# Fitting an antibody to a DUF2794 protein

A phenylalanine sits on a helix of our target, a DUF2794 domain-containing protein, offering a hydrophobic ring at a site otherwise rich in charged residues. Facing it is an antibody Fv, which we follow edit by edit.

Target: MSDTDPIYAAARGAELVRFPVAAKERISFDRQELREIFNLYGRKVVSGEWRDYALDFLKDRAVFSVFRRASEMPLYRIVKDPALARRQGTYAVITATGLVVKRGHELRNVLRVLDKPRLLVN

Starting antibody: VH: QVQLVQSGAEVKKPGSSVKVSCKASGGTFKYYLMHWVRQAPGQGLEWIGRIFPYIDLTNYNQKFKGRATITADKSTSTAYMELSSLRSEDTAVYYCARQPLSRHNAIDYWGQGTLVTVSS VL: QIQLTQSPSSLSASVGDRVTITCSASSSTFRLYWYQQKPGKAPKAWIYYASNLASGVPSRFSGSGSGTDYTLTISSLQPEDFATYYCQQSDGPVFTFGGGTKVEIK

This is the structural model for those sequences.
Amino acid sequence: MSDTDPIYAAARGAELVRFPVAAKERISFDRQELREIFNLYGRKVVSGEWRDYALDFLKDRAVFSVFRRASEMPLYRIVKDPALARRQGTYAVITATGLVVKRGHELRNVLRVLDKPRLLVN
Amino acid sequence: QVQLVQSGAEVKKPGSSVKVSCKASGGTFKYYLMHWVRQAPGQGLEWIGRIFPYIDLTNYNQKFKGRATITADKSTSTAYMELSSLRSEDTAVYYCARQPLSRHNAIDYWGQGTLVTVSS
Amino acid sequence: QIQLTQSPSSLSASVGDRVTITCSASSSTFRLYWYQQKPGKAPKAWIYYASNLASGVPSRFSGSGSGTDYTLTISSLQPEDFATYYCQQSDGPVFTFGGGTKVEIK
Repeated sequence: MSDTDPIYAAARGAELVRFPVAAKERISFDRQELREIFNLYGRKVVSGEWRDYALDFLKDRAVFSVFRRASEMPLYRIVKDPALARRQGTYAVITATGLVVKRGHELRNVLRVLDKPRLLVN
Repeated sequence: QVQLVQSGAEVKKPGSSVKVSCKASGGTFKYYLMHWVRQAPGQGLEWIGRIFPYIDLTNYNQKFKGRATITADKSTSTAYMELSSLRSEDTAVYYCARQPLSRHNAIDYWGQGTLVTVSS
Repeated sequence: QIQLTQSPSSLSASVGDRVTITCSASSSTFRLYWYQQKPGKAPKAWIYYASNLASGVPSRFSGSGSGTDYTLTISSLQPEDFATYYCQQSDGPVFTFGGGTKVEIK
């Protein structure tokens, strides 16, 4: 899904998530989830590990992607997938190659895999 | 249709403070960032900072840290920028500007600008 | 933090001329944007993501570049293209604007 497609562009005039409320809503991160993600992101930007991010709210999942450099490939994706809530868990951290580093039911616990002090994280 | 409507021009004395408002209509605060950018007469654009109103997360240009305060009121869909300890060099047009949270989006809407004049 | 250097700072050209404006970043980026600003007006988004024209931008405009070096080109300058053009990129939460290039029509 492109960030600049017509549906998304129209939403920027009226808001991408405020409607269509009568249609199926996209999966989003809530306020507490966004706070946890942006707190981690802030620490990683200060340390120089991360340079940029993207947020995508899709029909079946929400994705927060992080980028180290000018690469088009994200370093990690933080994914919220409600369909997995009763299985391996709603939240996951996924690498650029698609490897699931951690999945679980609580975002804070899943995010800890990224927050641990590691000297070489690639 | 999205509109960003800013408060009117202000004339201030050195050492005072100014608070500029920016009311958004036709959209929400949930999925966009509000930026403040200024432009001194005959000069280029200078980024002051931003707020993500949904979670009250702010980021500032280091040059303005300590003098600029960016806030938002979700109930009125209004963002504010306050600049303290004003000097003549702070004379500029101050813009609010909206950025969607999706990747690859530039600032998509700008306010009309607010002229702040600081004169002795 | 990343610095953006635009060149030239100003130029004067005739209607029909090909005009090229450059933006050089102090380190690599791929999220570079261009804005057009006319006197007394707020800037307008002009080119997204280095090369994608914003809605309503005439096809005589194009953008290119990657890494540290980016260009905005006007293939056949028109009188309405008189404006100042700014490049911009973000590094984490920090936005940086280039110094601007003022285009004057002879």

The structures and binding effects here, however believable, are computed rather than measured. Numbering runs sequentially along each chain, not by an antibody scheme. Antibody residues are marked heavy or light, and all others belong to the target.

That phenylalanine is F38. At the start, CDR-H2 covers it and its helical neighbours R31, L34 and R35. CDR-H3 lies against the strand at Y53 to L55, while the light chain meets R51, D52 and the loop around A70.

## Step 1. What does light G92I do in CDR-L3?

Result: Light G92I is expected to make a far weaker binder than the start.

The glycine's backbone hydrogen-bonds to that of R51. With isoleucine, no reliable pose emerges, so perhaps a branched side chain crowds this spot or distorts the loop.

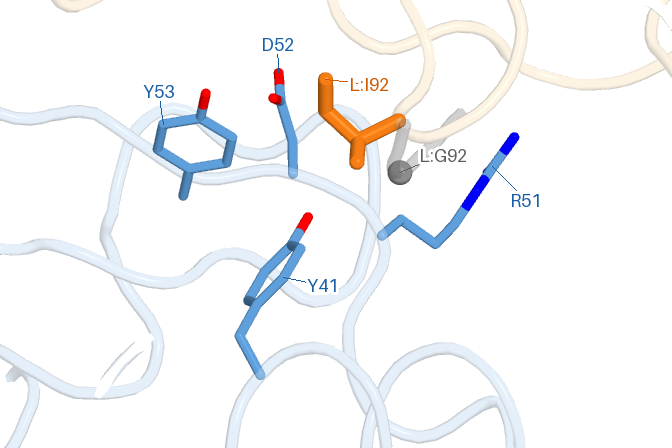
Light G92I near Y41, R51, D52 and Y53, with the old residue gray, the new one orange and the target blue. The close-ups each come from a single predicted structure, whose polar contacts are dashed; some don't hold up in repeat predictions, and the text doesn't count them.

## Step 2. What comes of heavy L33T + H104G?

Result: This variant is expected to be a weaker binder, so the starting design stays.

Heavy L33 only grazes Y53, as heavy H104 does T4 and E72. The variant cannot be placed with confidence, and such faint contacts do not explain the loss.

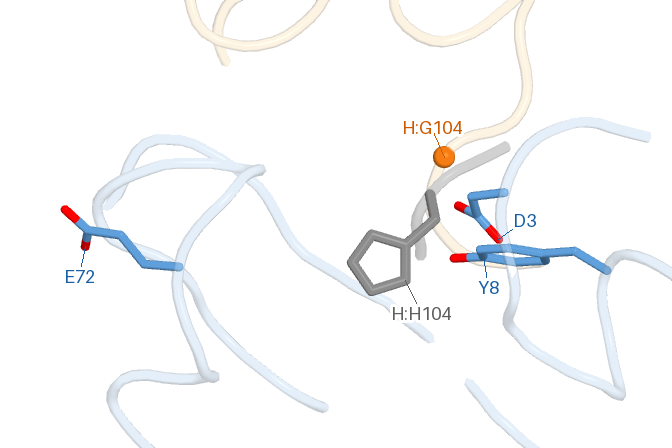
Heavy H104G near D3, Y8 and E72.

## Step 3. How does heavy F52I affect CDR-H2?

Result: A far stronger binder is expected from heavy F52I, which becomes the best design so far.

The old ring rests on L34 and F38, the isoleucine on F38 alone. As the pose shifts, heavy L101 reaches F38 and gains a backbone hydrogen bond to Y53, while heavy S102 pairs backbones with L55. Heavy R103 leaves F67, and light Y49 loses its hydrogen bond to E72. The smaller side chain may let CDR-H3 settle against the strand.

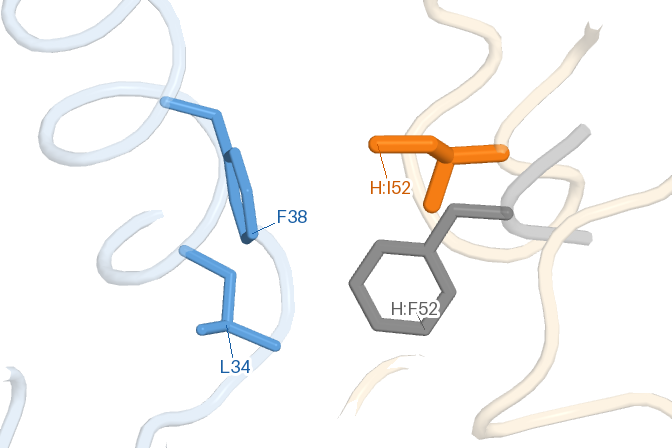
Heavy F52I beside L34 and F38.

## Step 4. What if light F30Y adds a hydroxyl to CDR-L1?

Result: The tyrosine version is expected to be a weaker binder than the best design so far.

Light F30 lies against R51, D52 and the stretch from F67 to A70. Tyrosine, in a shifted pose, keeps only R69 and A70, suggesting that its polar tip is awkward to accommodate here.

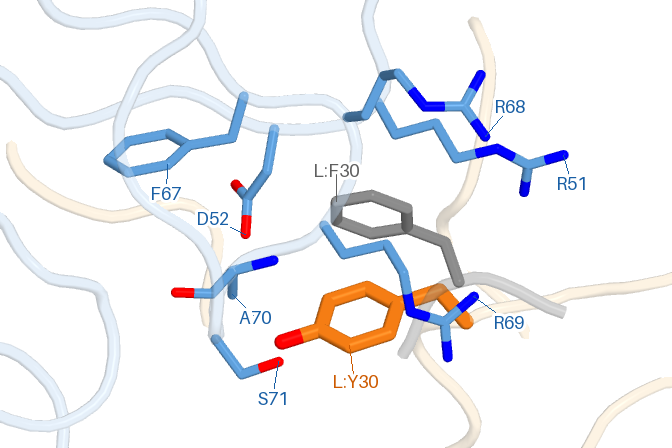
Light F30Y among R51, D52 and F67 through S71.

## Step 5. What happens with heavy Y54D + light F30E?

Result: Together they are expected to give a much weaker binder.

In CDR-H2, heavy Y54 hydrogen-bonds with R31 and leans on R31 and L34, while light F30 covers the loop around R69. The variant has no dependable pose. Nearby arginines might seem to invite acids, but charge probably cannot replace the lost packing. Neither edit can be blamed alone.

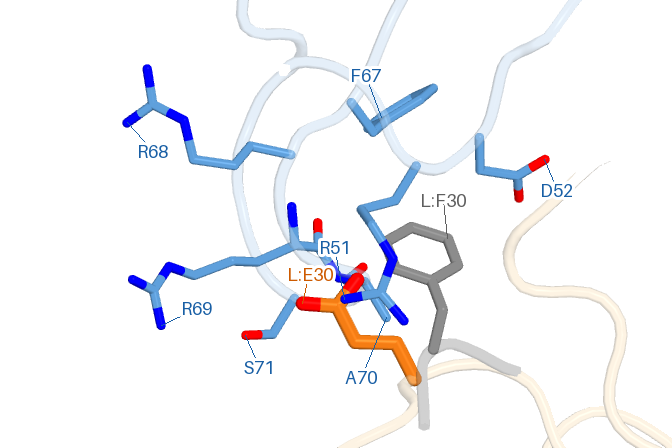
Light F30E laid onto the earlier pose, near R51, D52 and F67 through S71.

## Step 6. Where does light F30I + P93F lead?

Result: The pair is expected to make a stronger binder, and both edits join heavy F52I in the best design so far.

Light I30 keeps the ring's contacts except F67. In CDR-L3, light P93 merely brushes V45, whereas phenylalanine spreads over Y41, G42 and V45 in the adjusted pose. Covering more helix plausibly helps, though the edits' contributions cannot be separated.

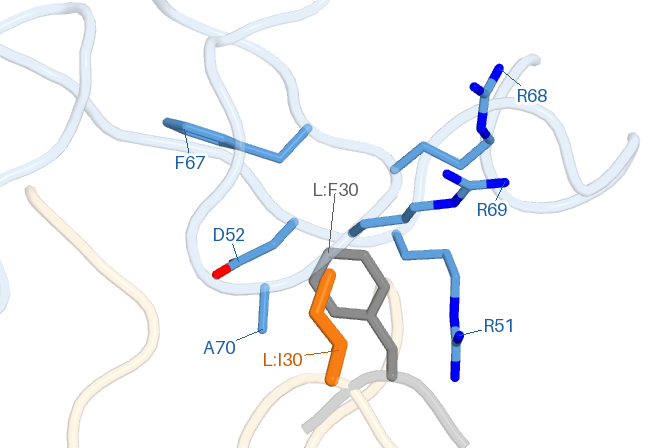
Light F30I beside R51, D52 and F67 through A70.

## Step 7. How about heavy I55F + light I30Y?

Result: Against the new best design so far, this is expected to be a far weaker binder.

Heavy I55 nestles among R31, L34, R35 and F38, with a backbone hydrogen bond to R35. Light I30 spans R51, D52 and R68 to A70. With rings at both positions, no convincing pose appears. Crowding is a possible cause, at either site.

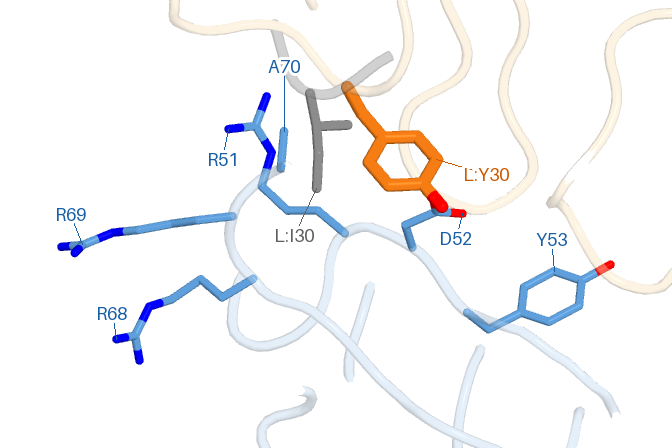
Light I30Y laid onto the earlier pose, near R51 through Y53 and R68 through A70.

## Step 8. What does heavy L57Y change in CDR-H2?

Result: Heavy L57Y is expected to leave binding about the same, and leucine stays.

Both side chains touch F38. Tyrosine adds a hydrogen bond to its backbone as the pose moves, but that may only repay the cost of taking polar groups out of water.

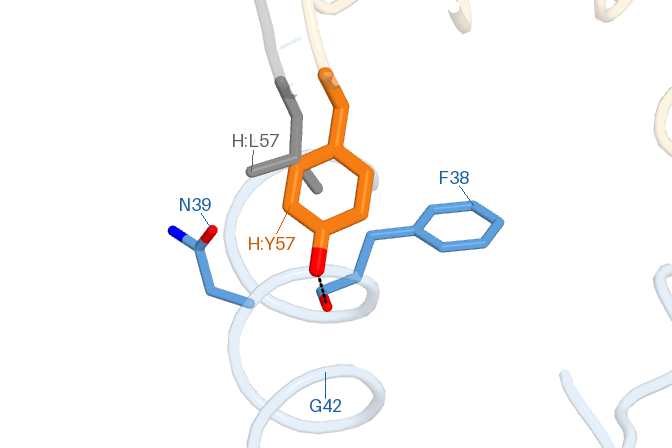
Heavy L57Y beside F38, N39 and G42.

## Step 9. What follows from heavy A106I + light L32M?

Result: A comparable binder is expected, and neither edit is kept.

These CDR-H3 and CDR-L1 positions have no lasting contact with the target before or after. Still, the pose shifts: heavy I55 leaves R31, and heavy L101 and S102 lose their backbone bonds to the strand. The contacts do not explain why the prediction holds level.

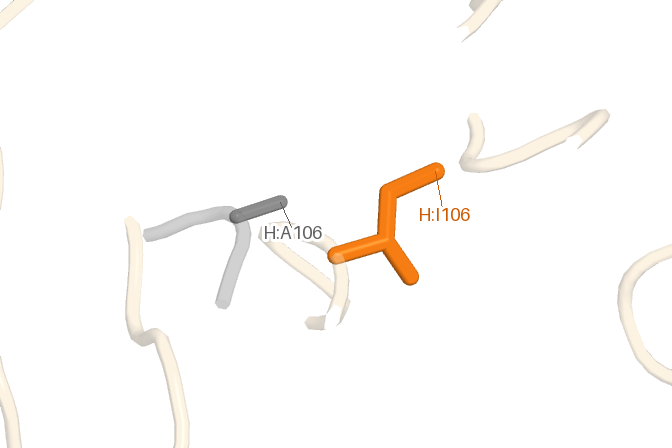
Heavy A106I, with no target residue close enough to draw.

## Step 10. How does light I30R fare?

Result: With arginine, the antibody is expected to be a weaker binder.

Light R30 gains a salt bridge to D52 and a hydrogen bond to the backbone of R69, but loses isoleucine's contact with R68 as the pose changes. Burying a positive charge among the target's arginines may cost more than the new bonds return.

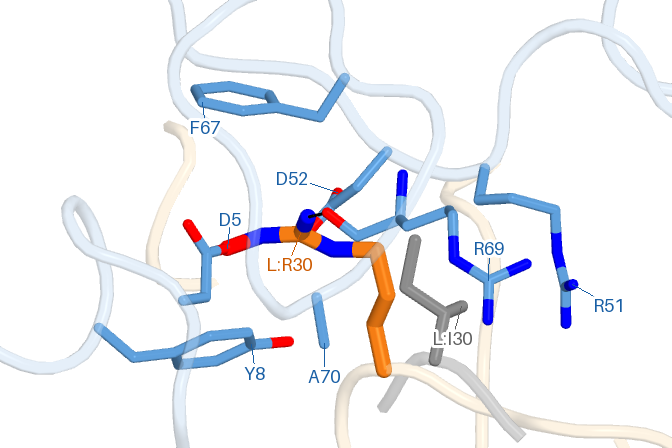
Light I30R near R51, D52, R69 and A70.

## Step 11. What does heavy I55V + L57K do at the helix?

Result: The combination is expected to be a much weaker binder.

Valine keeps L34 and R35 but gives up R31, F38 and the backbone bond to R35. Lysine trades leucine's contact with F38 for a hydrogen bond to N39. In the altered pose, heavy S102 also loses its bond to L55. Reduced cover for F38 is a plausible cause, and both edits share in it.

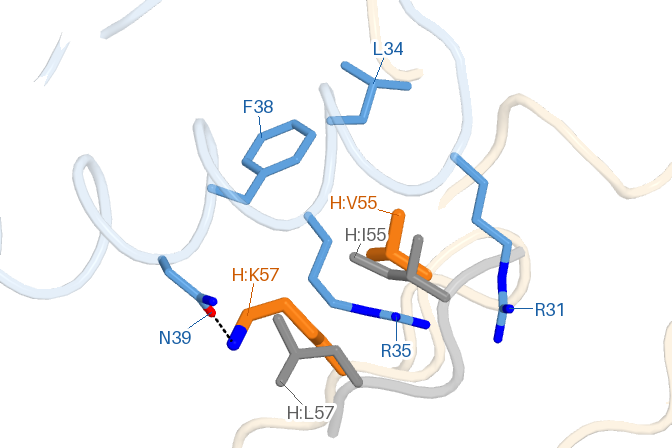
Heavy I55V + L57K near R31, L34, R35, F38 and N39, with the old binder laid onto the new pose.

## Step 12. What about heavy R103Y + light R31W?

Result: Replacing both arginines is expected to yield a far weaker binder.

Heavy R103 hardly reaches Y53, and its replacement rests on R12. Light R31, although close to the like-charged R12, packs against D52 and forms a salt bridge with it. Tryptophan meets A11 and A70 instead. The pose moves, parting heavy Y54 from D30 and light F93 from V45. The lost salt bridge is a suspect, but is not tested alone.

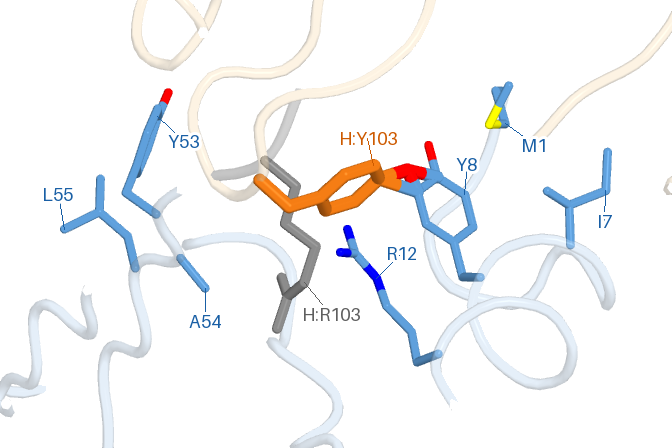
Heavy R103Y near Y8, R12 and Y53 through L55.

## Step 13. What is the effect of heavy L101F + light Y48D?

Result: A far weaker binder is expected.

Heavy F101 retains leucine's contacts with F38, L55 and Y53, and adds L34. With the shift in pose, heavy S102 gains packing against L55 and heavy Y54 leaves D30. Light position 48, in the framework, has no steady hold on the target either way. These contacts do not account for so large a drop.

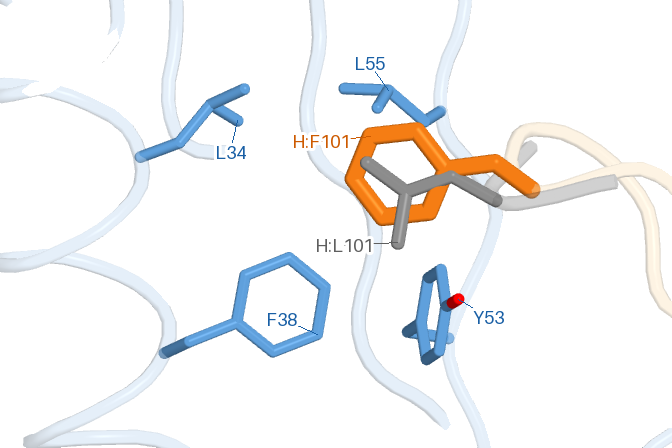
Heavy L101F among L34, F38, Y53 and L55.

## Step 14. What if light F93L swaps a ring for a branch?

Result: The leucine version is expected to be about as strong a binder, and phenylalanine is retained.

Leucine holds Y41 but lets go of G42 and V45 as the pose adjusts. The ring's full reach therefore seems dispensable.

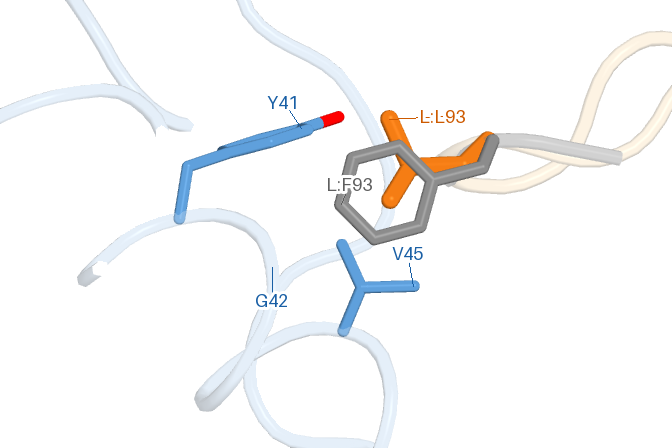
Light F93L beside Y41, G42 and V45.

## Step 15. How does light I30Y + N52R play out?

Result: Neither a stronger nor a weaker binder is expected, so the best design so far stands.

Tyrosine keeps isoleucine's contacts apart from R68. In CDR-L2, light N52 has no steady partner, while arginine forms a salt bridge with D5. The pose shifts, and light R31 loses its packing against D52. A gain may offset a loss, or both edits may be neutral.

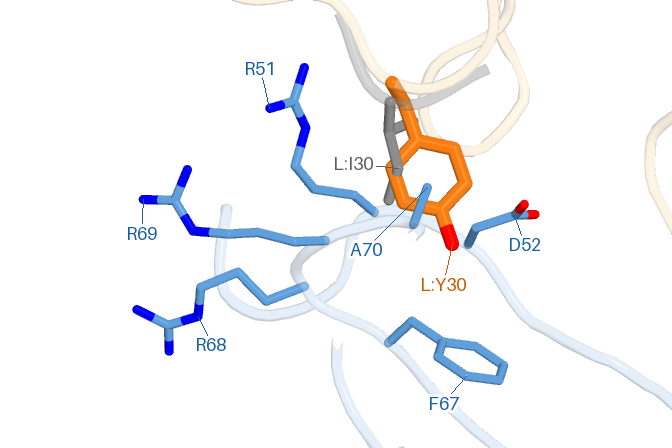
Light I30Y near R51, D52 and F67 through A70.

## What does this target want?

The best design overall carries heavy F52I + light F30I + light P93F and is expected to be a far stronger binder than the start.

Final antibody: VH: QVQLVQSGAEVKKPGSSVKVSCKASGGTFKYYLMHWVRQAPGQGLEWIGRIIPYIDLTNYNQKFKGRATITADKSTSTAYMELSSLRSEDTAVYYCARQPLSRHNAIDYWGQGTLVTVSS VL: QIQLTQSPSSLSASVGDRVTITCSASSSTIRLYWYQQKPGKAPKAWIYYASNLASGVPSRFSGSGSGTDYTLTISSLQPEDFATYYCQQSDGFVFTFGGGTKVEIK

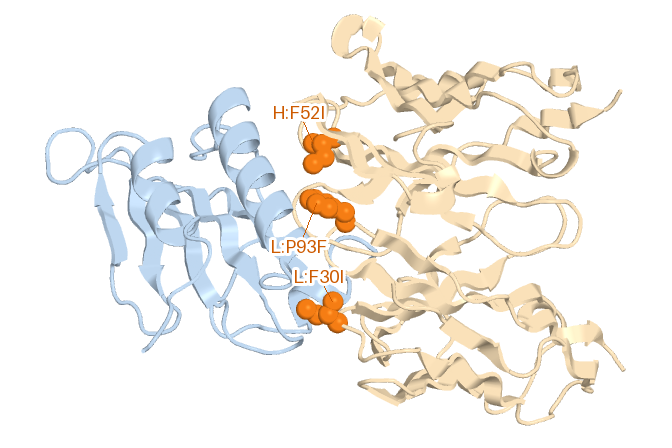
The final complex, with the target pale blue, the antibody pale orange and the changed side chains as orange spheres.

Around F38, the predictions favor compact hydrophobic side chains: isoleucine at heavy 52 and 55, leucine at heavy 101, and leucine or tyrosine at heavy 57. Heavy Y54 adds a ring against R31 and L34, and the backbones of heavy L101 and S102 bond to the neighbouring strand.

On the light chain, they favor nonpolar isoleucine at 30, together with phenylalanine or leucine at 93 against Y41. They also support keeping light G92 against the backbone of R51. The best design retains the salt bridges from light R31 to D52 and from light D91 to R51, though the latter is never varied.

The predictions argue against isoleucine at light 92 and arginine at light 30, where tyrosine also shows no benefit. Less certainly, since the edits come in pairs, they discourage adding charge to the helix-facing part of CDR-H2, resizing heavy I55 or L101, and replacing light R31 or Y48. An extra hydrogen bond or salt bridge is no guarantee of stronger predicted binding here, and a close fit appears to matter more.